# Mutations in an antibody Fv modelled against an SH3b domain

## The starting design

The starting design is an antibody Fv placed against an SH3b domain-containing protein from Nitrospirota, whose sequence here may be one domain of the full protein. The structures and binding effects below are presumably reasonable estimates from a predictive model, and none has been measured.

Target sequence: MRDVDGDVHWIYKKLITKKYKCAVVKTDTANVRTGPGTGYGQNSFSPAQKYDSFKIVQTKSSWVKVVDEFGDRGWIFKNLLWIQ

Starting design: VH: QVQLQQSDAELVKPGASVKISCKASGYTGTRLIIHWVKQKPEQGLEWIGYINVRNGLKKYNEKFKGKATLTADKSSSTAYMQLNSLTSEDSAVYFCKMSPPHYWGQGTTLTVSS VL: DIVMTQSQKFMSTSLGNRVSVTCKASQNVDEAVAWFQQKPGQSPKTLIYSASKRYSGVPDRFTGSGSGTDFTLTINNVQSEDLAEYFCQQSEDDALTFGGGTKLEIK

Computed backbone of the complex, before any changes:
């Protein structure tokens, strides 16, 4: 609720920092790769499951680097995600 | 509540093989990634590799390819590491660990003695 | 391979003091660093993950900081039970690599 509760200072501070976006896996599974491209192999976290949610920490072309609350990280193809 | 229980200490002769187990309990996550780590006295920690117990994906540190073989039993949430062609250089404490969450097994001491 | 370097192998301090254990990565690892405590004869115990997040049950006097290549574990108000070896670990790539360890002695 903090993002929507009308706290103008909190919302304003979030808007002026580096854009923080969330990603949610919309497909049944999504490969999580060691780099931004199909030429990179899957990592130990792969595959992500539907509805897994992440903080977006970098975007390169059609690839998004994500990290979860536990520190799991990697690159996912953008079209496999709901991004907001 | 999450526990990684490793098999008992082993005393073996050079040239033998050993298989160390690591059973996860109290864990309900959809992924179970078990890393294996070697620690010799007064030497640091060395990563051997990992296995995803749920789907069998694995990766080895190049140094340990041919030495270590990682397998898993999904139904019992157990990872295994087999060490082959043992020498005195393989004498160490071997840990399994989840990552994440970051839980460590209690360690399995392997002694290779002639 | 990403090399994690702990330049201090040994540190000595007194009860109640503040100590800082440092760890340097050979390339950018963002915040993918964990810190472990290992007492003689025991398995490692996780203190910090994601560079600065304290693991459940870890006392407030342990704090982690840093991002990129330079990381610090700070122990405030050092207690006798803090006698241990401390390791950093990176997990930015799909492999784990560990620092060489820093042994903390309390005089």
């Amino acid at each position: 609720m903090r993002d929507v509760d009308g706290d103008v200072h909190w919302i304003y501070k979030k808007l002026i920092t580096k854009k923080y976006k969330c990603a949610v896996v919309k497909t049944d599974t999504a490969n999580v790769r060691t780099g931004p491209g199909t030429g990179y192999g899957q990592n130990s976290f792969s595959p992500a499951q539907k509805y897994d949610s992440f903080k977006i920490v970098q975007t390169k072309s059609s690839w998004v680097k994500v990290v979860d609350e536990f520190g799991d990280r990697g690159w996912i193809f953008k079209n496999l995600l709901w991004i907001q | 509540q999450v526990q990684l229980q490793q098999s008992d200490a082993e005393l073996v002769k050079p040239g033998a093989s050993v298989k160390i187990s690591c059973k996860a309990s109290g864990y309900t996550g959809t992924r179970l990634i078990i890393h294996w780590v070697k620690q010799k006295p007064e030497q640091g920690l060395e990563w051997i590799g990992y296995i995803n117990v749920r789907n069998g994906l694995k990766k080895y540190n190049e140094k340990f390819k041919g030495k270590a073989t990682l397998t898993a039993d999904k139904s019992s949430s157990t990872a295994y590491m087999q060490l082959n062609s043992l020498t005195s250089e393989d004498s160490a404490v071997y840990f399994c660990k989840m990552s994440p969450p970051h839980y460590w097994g209690q360690g399995t001491t392997l002694t290779v003695s002639s | 391979d990403i090399v994690m370097t702990q330049s201090q192998k040994f540190m000595s301090t007194s009860l109640g003091n503040r100590v800082s254990v440092t760890c340097k990565a050979s390339q950018n690892v963002d915040e993918a660093v964990a810190w472990f405590q290992q007492k003689p004869g025991q398995s490692p115990k996780t203190l910090i993950y994601s560079a600065s997040k304290r693991y459940s049950g870890v006392p407030d006097r342990f704090t982690g900081s840093g991002s990129g290549t330079d990381f610090t574990l700070t122990i405030n108000n050092v207690q006798s039970e803090d006698l241990a070896e401390y390791f950093c670990q990176q997990s930015e790539d799909d492999a784990l690599t560990f620092g060489g360890g820093t042994k903390l002695e309390i005089k």

Heavy- and light-chain residues carry the prefixes H: and L:, and target residues carry none. Numbering is sequential along each chain and follows no antibody scheme.

Both chains meet a target loop around S44. H:I33 and H:Y50 pack against S44, and H:Y50 hydrogen-bonds to its backbone. L:D94 lies against N43 and S44 and hydrogen-bonds to both the side chain and backbone of S44. H:R31 rests on F45 and forms a salt bridge with D52.

Elsewhere, H:P100 sits against F70 and D72, L:Y49 against F70, and L:K53 bonds to the backbone of E69. L:D30 pairs with K65, L:E92 pairs with K65 and R73, and L:A32 touches R73. Each step mutates the working design, the best so far, and is compared with it.

## The target loop around S44

Step 1 combines L:D30E, L:Y49L and L:D94R. The original residues provide, respectively, a salt bridge to K65, packing on F70, and packing and hydrogen bonds at N43 and S44. The combination is a large predicted loss for binding. The variant cannot be placed reliably on the target, so its contacts are unknown. Reversing the charge beside S44 is a plausible cause, but the other mutations may contribute.

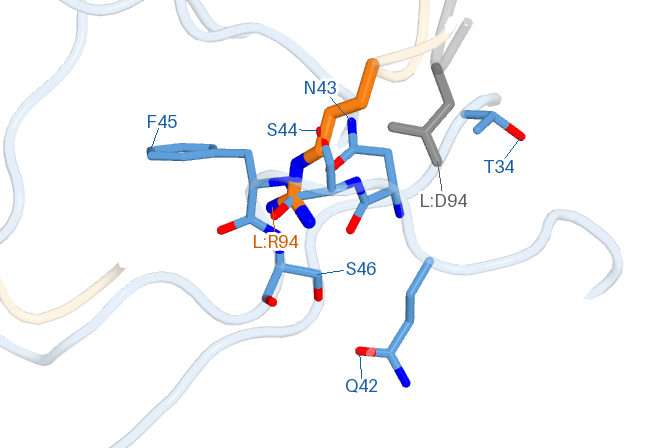
L:D94R is overlaid on the earlier pose near N43, S44 and F45, with the old side chain gray, the new one orange and target residues blue. Dashes in these pictures mark polar contacts in a single prediction; a bond that most other predictions lack is treated as absent in the text.

Step 2 makes L:D94I alone, replacing the CDR-L3 aspartate that hydrogen-bonds to S44. The mutation is predicted to be strongly unfavorable for binding. No dependable pose emerges. Isoleucine is similar in size to aspartate but has no side-chain acceptor, which suggests that the serine hydroxyl and nearby backbone need a polar partner.

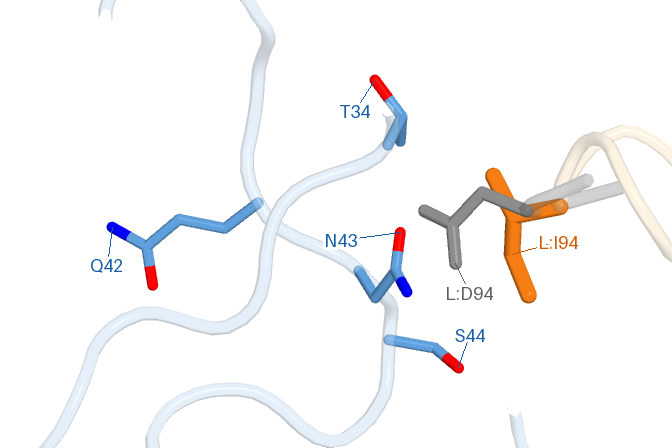
L:D94I is shown with T34, Q42, N43 and S44.

In step 3 the binder is altered by H:I33V, at a CDR-H1 position that packs against S44. Its modelled grip on the target is thereby tightened. Valine keeps the same contact with one less carbon, so the contacts alone do not explain the gain. The shorter branched side chain may let the loop settle more comfortably. This variant becomes the working design.

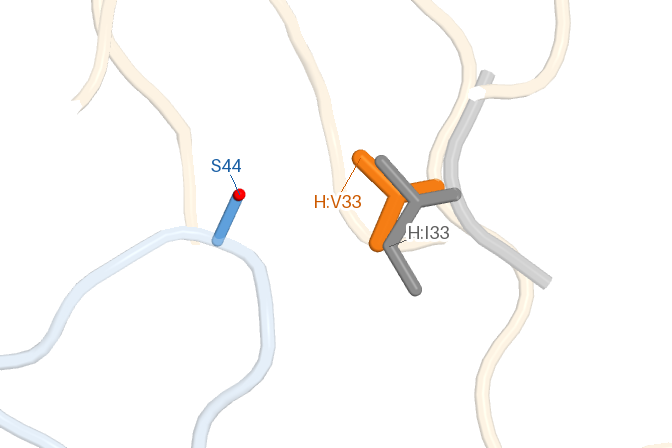
H:I33V is shown beside S44.

Step 4 introduces H:P100H, L:V29D and L:D94N. H:P100 lies against F70 and D72, L:V29 grazes R73, and L:D94 holds S44 while also touching T34 and N43. Together they are a large computed loss for binding, and the pose becomes uncertain. Asparagine preserves the shape of aspartate but removes its charge and turns one acceptor into a donor. That could matter, as could losing the rigid proline or putting a charge in place of valine.

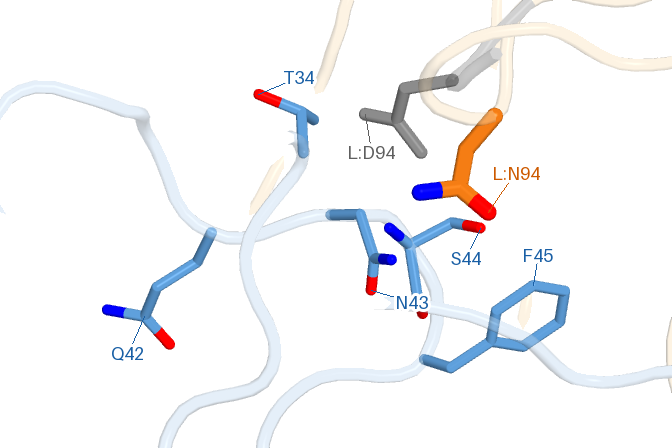
L:D94N is overlaid on the earlier pose near T34, N43 and S44.

Step 5 joins H:Y50F, H:L57P and H:S99N. In CDR-H2, H:Y50 packs on S44 and bonds to its backbone, while H:L57 touches Q42. H:S99 has no persistent partner on the target. The set is expected to be strongly unfavorable for binding, and the model finds no convincing placement. Phenylalanine lacks the hydrogen-bonding hydroxyl and proline could distort CDR-H2, although the step isolates neither effect.

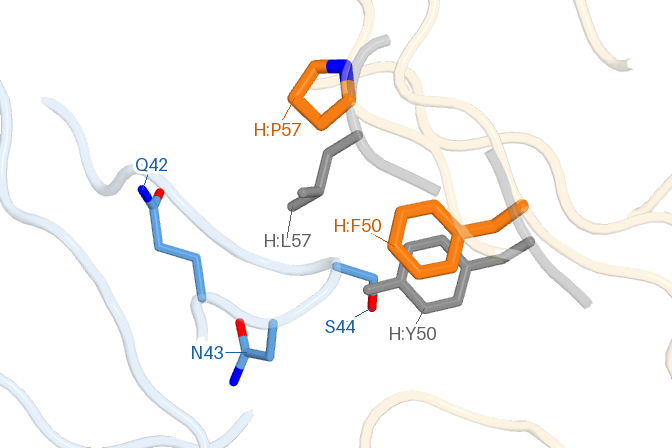
H:Y50F and H:L57P are shown with Q42, N43 and S44.

In step 6 the binder is altered by H:R31G, L:D30T and L:D94F. H:R31 now pairs with D52 and D72, rests on F45 and bonds to the backbone of F45 and P47. L:D30 pairs with K65, and L:D94 holds the S44 loop. The predicted grip is greatly loosened, leaving no trustworthy pose. Removing charged partners from several parts of the site at once is the likely reason, and their shares cannot be separated.

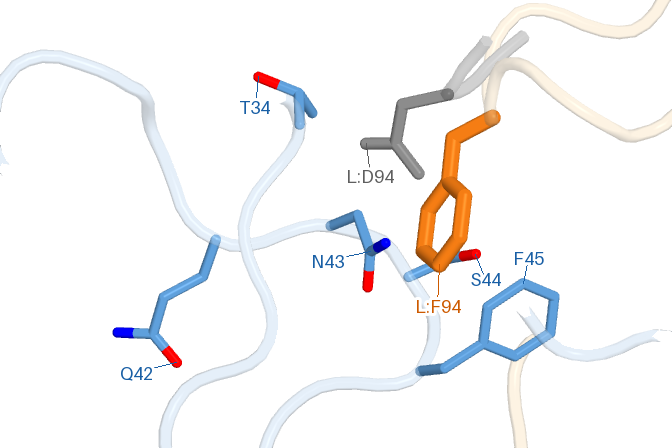
L:D94F is overlaid on the earlier pose near N43, S44 and F45.

## CDR-H3 and CDR-H1

Step 7 makes H:S99Q in CDR-H3, where the serine has no lasting target contact. The mutation is roughly binding-neutral in the prediction. Glutamine finds no steady partner either, and L:D94 loses its packing against S44. The longer polar side chain appears to be tolerated without being used, and it is not kept.

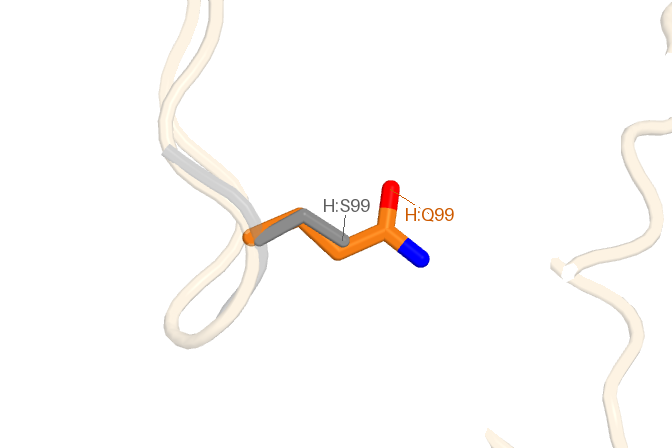
H:S99Q is shown, with no target residue near enough to draw.

Step 8 makes H:P101W, replacing another CDR-H3 residue without a stable target contact. The mutation is computed to be about neutral for binding. Tryptophan packs against F70 and G71. H:R31 gains a salt bridge to D68, H:V33 reaches F45, and H:N52 bonds to the S44 backbone. However, the backbone bonds from H:R31 to F45 and from L:K53 to E69 disappear, as does the contact of H:L57 with Q42. These changes plausibly cancel, and the working design is unchanged.

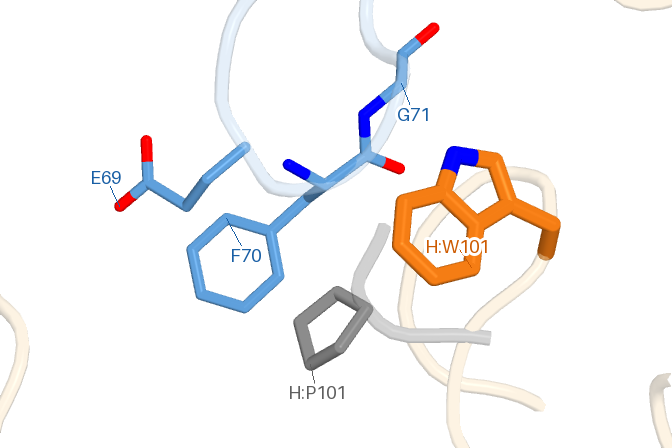
H:P101W is shown near E69, F70 and G71, with the old binder overlaid on the new pose.

In step 9 the binder is altered by H:L32F, H:S99Q and L:Y55M, in CDR-H1, CDR-H3 and CDR-L2. None of the original residues touches the target consistently. The expected grip is tightened. The new residues make no steady contact either, but H:R31 gains D68 as a partner and H:N52 bonds to the S44 backbone. H:R31 gives up its bond to the F45 backbone, and H:L57 leaves Q42.

The benefit is presumably indirect, perhaps through packing that supports the loops. H:S99Q alone was neutral, but that does not reveal which mutation or pairing matters here. All three are carried forward.

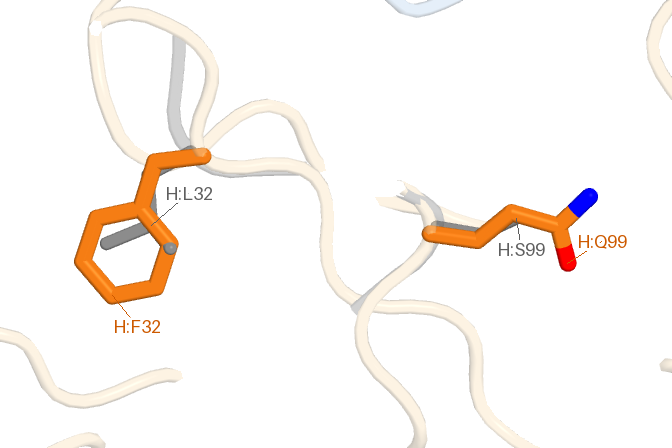
H:S99Q and H:L32F are shown, with no target residue near enough to draw.

Step 10 makes H:V33I, restoring the original residue where valine packs on S44. The reversal is a predicted loss for binding. Isoleucine touches F45 as well as S44, so an added contact need not mean a better fit. Valine is now preferred in two backgrounds, consistent with limited room beside the loop, and it stays.

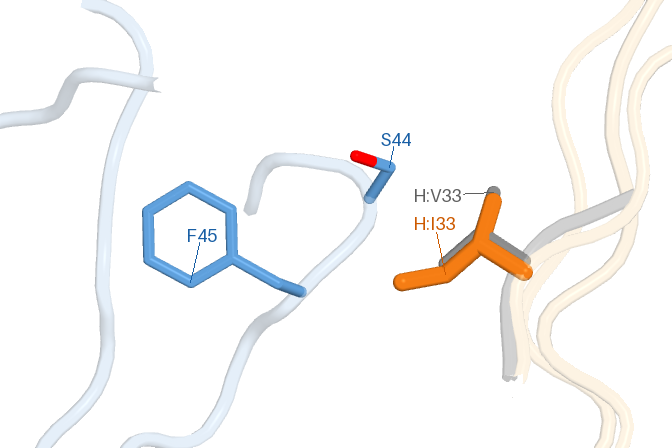
H:V33I is shown with S44 and F45.

## The light chain at K65, R73 and F70

Step 11 makes L:D30P in CDR-L1, where the aspartate now forms salt bridges with K65 and R73. The mutation is modelled as unfavorable for binding. Proline packs against R73 but cannot pair with either positive charge. Nonpolar contact seems a poor substitute for a carboxylate here, and proline may also constrain the loop. The aspartate is retained.

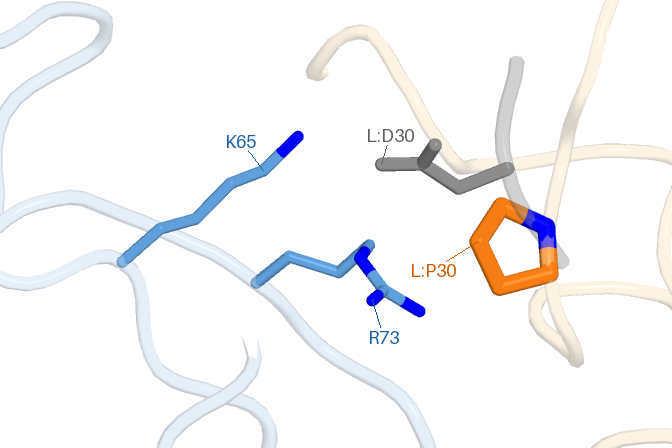
L:D30P is shown with K65 and R73.

In step 12 the binder is altered by L:E92S, removing the CDR-L3 glutamate that also pairs with K65 and R73. Its computed grip is thereby loosened. Serine only brushes R73, and H:P100 loses contact with D72. New packing of L:D30 on R73 and H:L57 on Q42 does not compensate. This basic patch probably needs the reach and charge of glutamate, which is kept.

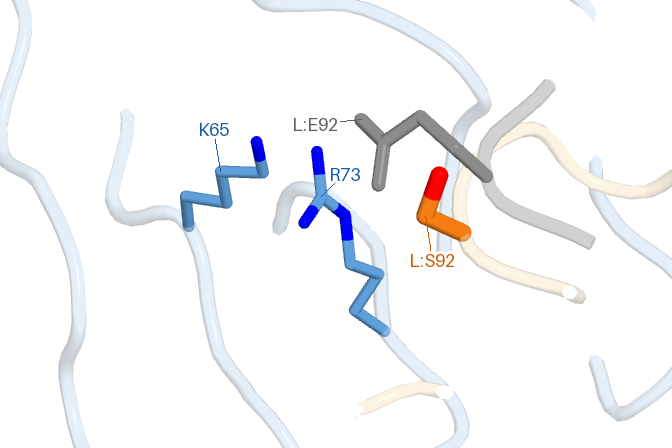
L:E92S is shown with K65 and R73.

Step 13 combines H:R54K, L:Y49R and L:K53R. H:R54 bonds to the backbone of F45 and P47, the framework residue L:Y49 lies against F70, and L:K53 bonds to the E69 backbone. The combination is an expected loss for binding. L:R49 still touches F70 and gains a bond to the E69 backbone, but L:R53 scarcely reaches E69 and H:K54 has no steady contact. Arginine and lysine share a charge yet differ in hydrogen-bond geometry, which may explain the lost bonds. No single mutation can be blamed, and none is kept.

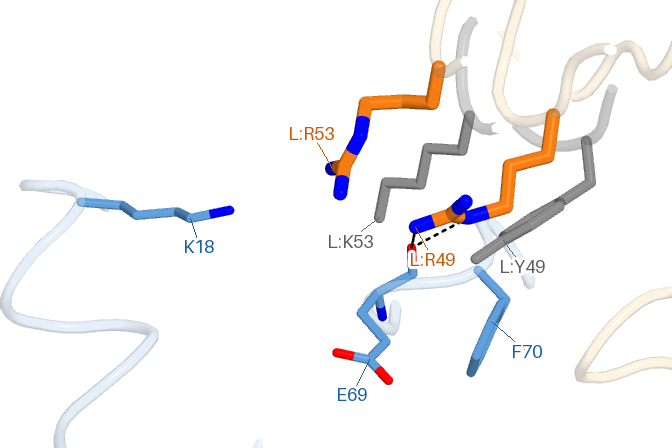
L:Y49R and L:K53R are shown with K18, E69 and F70.

Step 14 makes L:A32D in CDR-L1, where the alanine packs against R73. The mutation is predicted to be strongly unfavorable for binding. The new carboxylate lies close to the negative D72, while H:P100 loses contact with D72 and L:D94 with T34. Repulsion, perhaps with crowding, is the likely cause. Although R73 is positive, its acidic neighbor appears to make this a poor place for aspartate, and alanine remains.

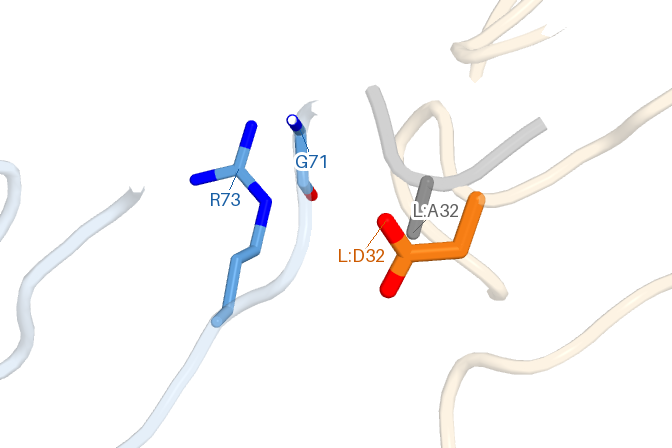
L:A32D is shown with G71 and R73.

## CDR-H3 and CDR-H2

In step 15 the binder is altered by H:P101W, this time with the mutations of step 9 in place. The proline still has no persistent target contact. The modelled grip is greatly tightened. Tryptophan makes no steady contact itself, but H:Q99 now hydrogen-bonds to S44 and D72 and packs against D72, which H:P100 no longer touches.

Replacing proline with a bulky residue probably reshapes CDR-H3 so that glutamine can span the gap between S44 and D72. H:S99Q and H:P101W were each neutral alone, which suggests cooperation, although H:L32F and L:Y55M may also be needed. The variant becomes the working design.

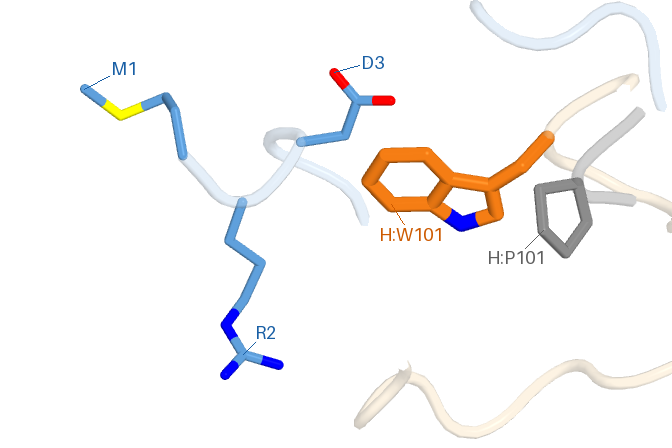
H:P101W is shown with M1, R2 and D3.

Step 16 makes H:K58T in CDR-H2, where the lysine has no regular partner on the target. The mutation is approximately binding-neutral in the model. Threonine makes no lasting contact either, so the position probably contributes little to recognition. The lysine stays.

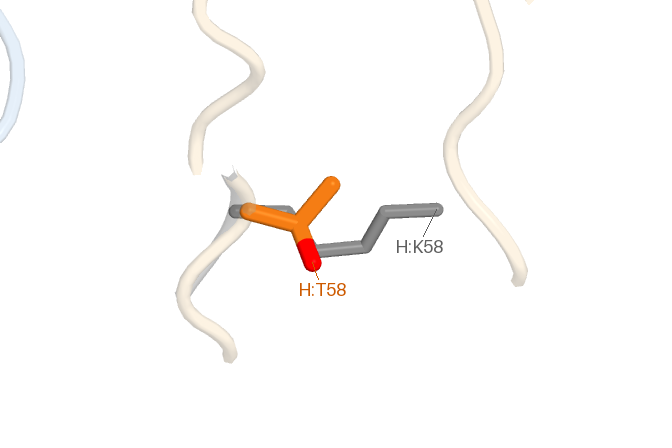
H:K58T is shown, with no target residue near enough to draw.

## The final design and the target's preferences

The best design overall comes from step 15 and carries H:L32F, H:I33V, H:S99Q, H:P101W and L:Y55M. It is predicted to bind far better than the starting design, and its interface is modelled with confidence.

Final design: VH: QVQLQQSDAELVKPGASVKISCKASGYTGTRFVIHWVKQKPEQGLEWIGYINVRNGLKKYNEKFKGKATLTADKSSSTAYMQLNSLTSEDSAVYFCKMQPWHYWGQGTTLTVSS VL: DIVMTQSQKFMSTSLGNRVSVTCKASQNVDEAVAWFQQKPGQSPKTLIYSASKRMSGVPDRFTGSGSGTDFTLTINNVQSEDLAEYFCQQSEDDALTFGGGTKLEIK

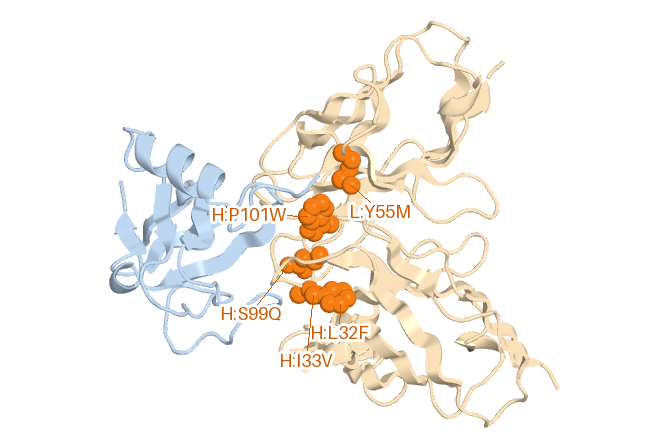
The final complex is shown with the target pale blue, the binder pale orange and side chains that differ from the start as orange spheres.

At the S44 loop, the predictions favor polar partners and compact packing: aspartate at L:94, valine at H:33, and glutamine at H:99 reaching across to D72. The glutamine makes these contacts with H:W101 present and the other final mutations in place. H:Y50, H:N52, H:R54 and H:N55 bond to the loop backbone, though none was tested alone.

They also favor closely matched charges. H:R31 faces D52, D68 and D72, while acids at L:30 and L:92 serve the basic patch of K65 and R73. L:32 suits a small, uncharged residue. Around F70, the final model retains packing from H:P100 and L:Y49, with backbone bonds from H:H102 to F70 and L:K53 to E69.

The predictions argue against enlarging H:V33 to isoleucine, removing the acids at L:30 or L:92, and above all placing an acid at L:32 beside D72. Replacing L:D94 also appears risky: every variant that does so loses a reliable pose, although only isoleucine was tested by itself.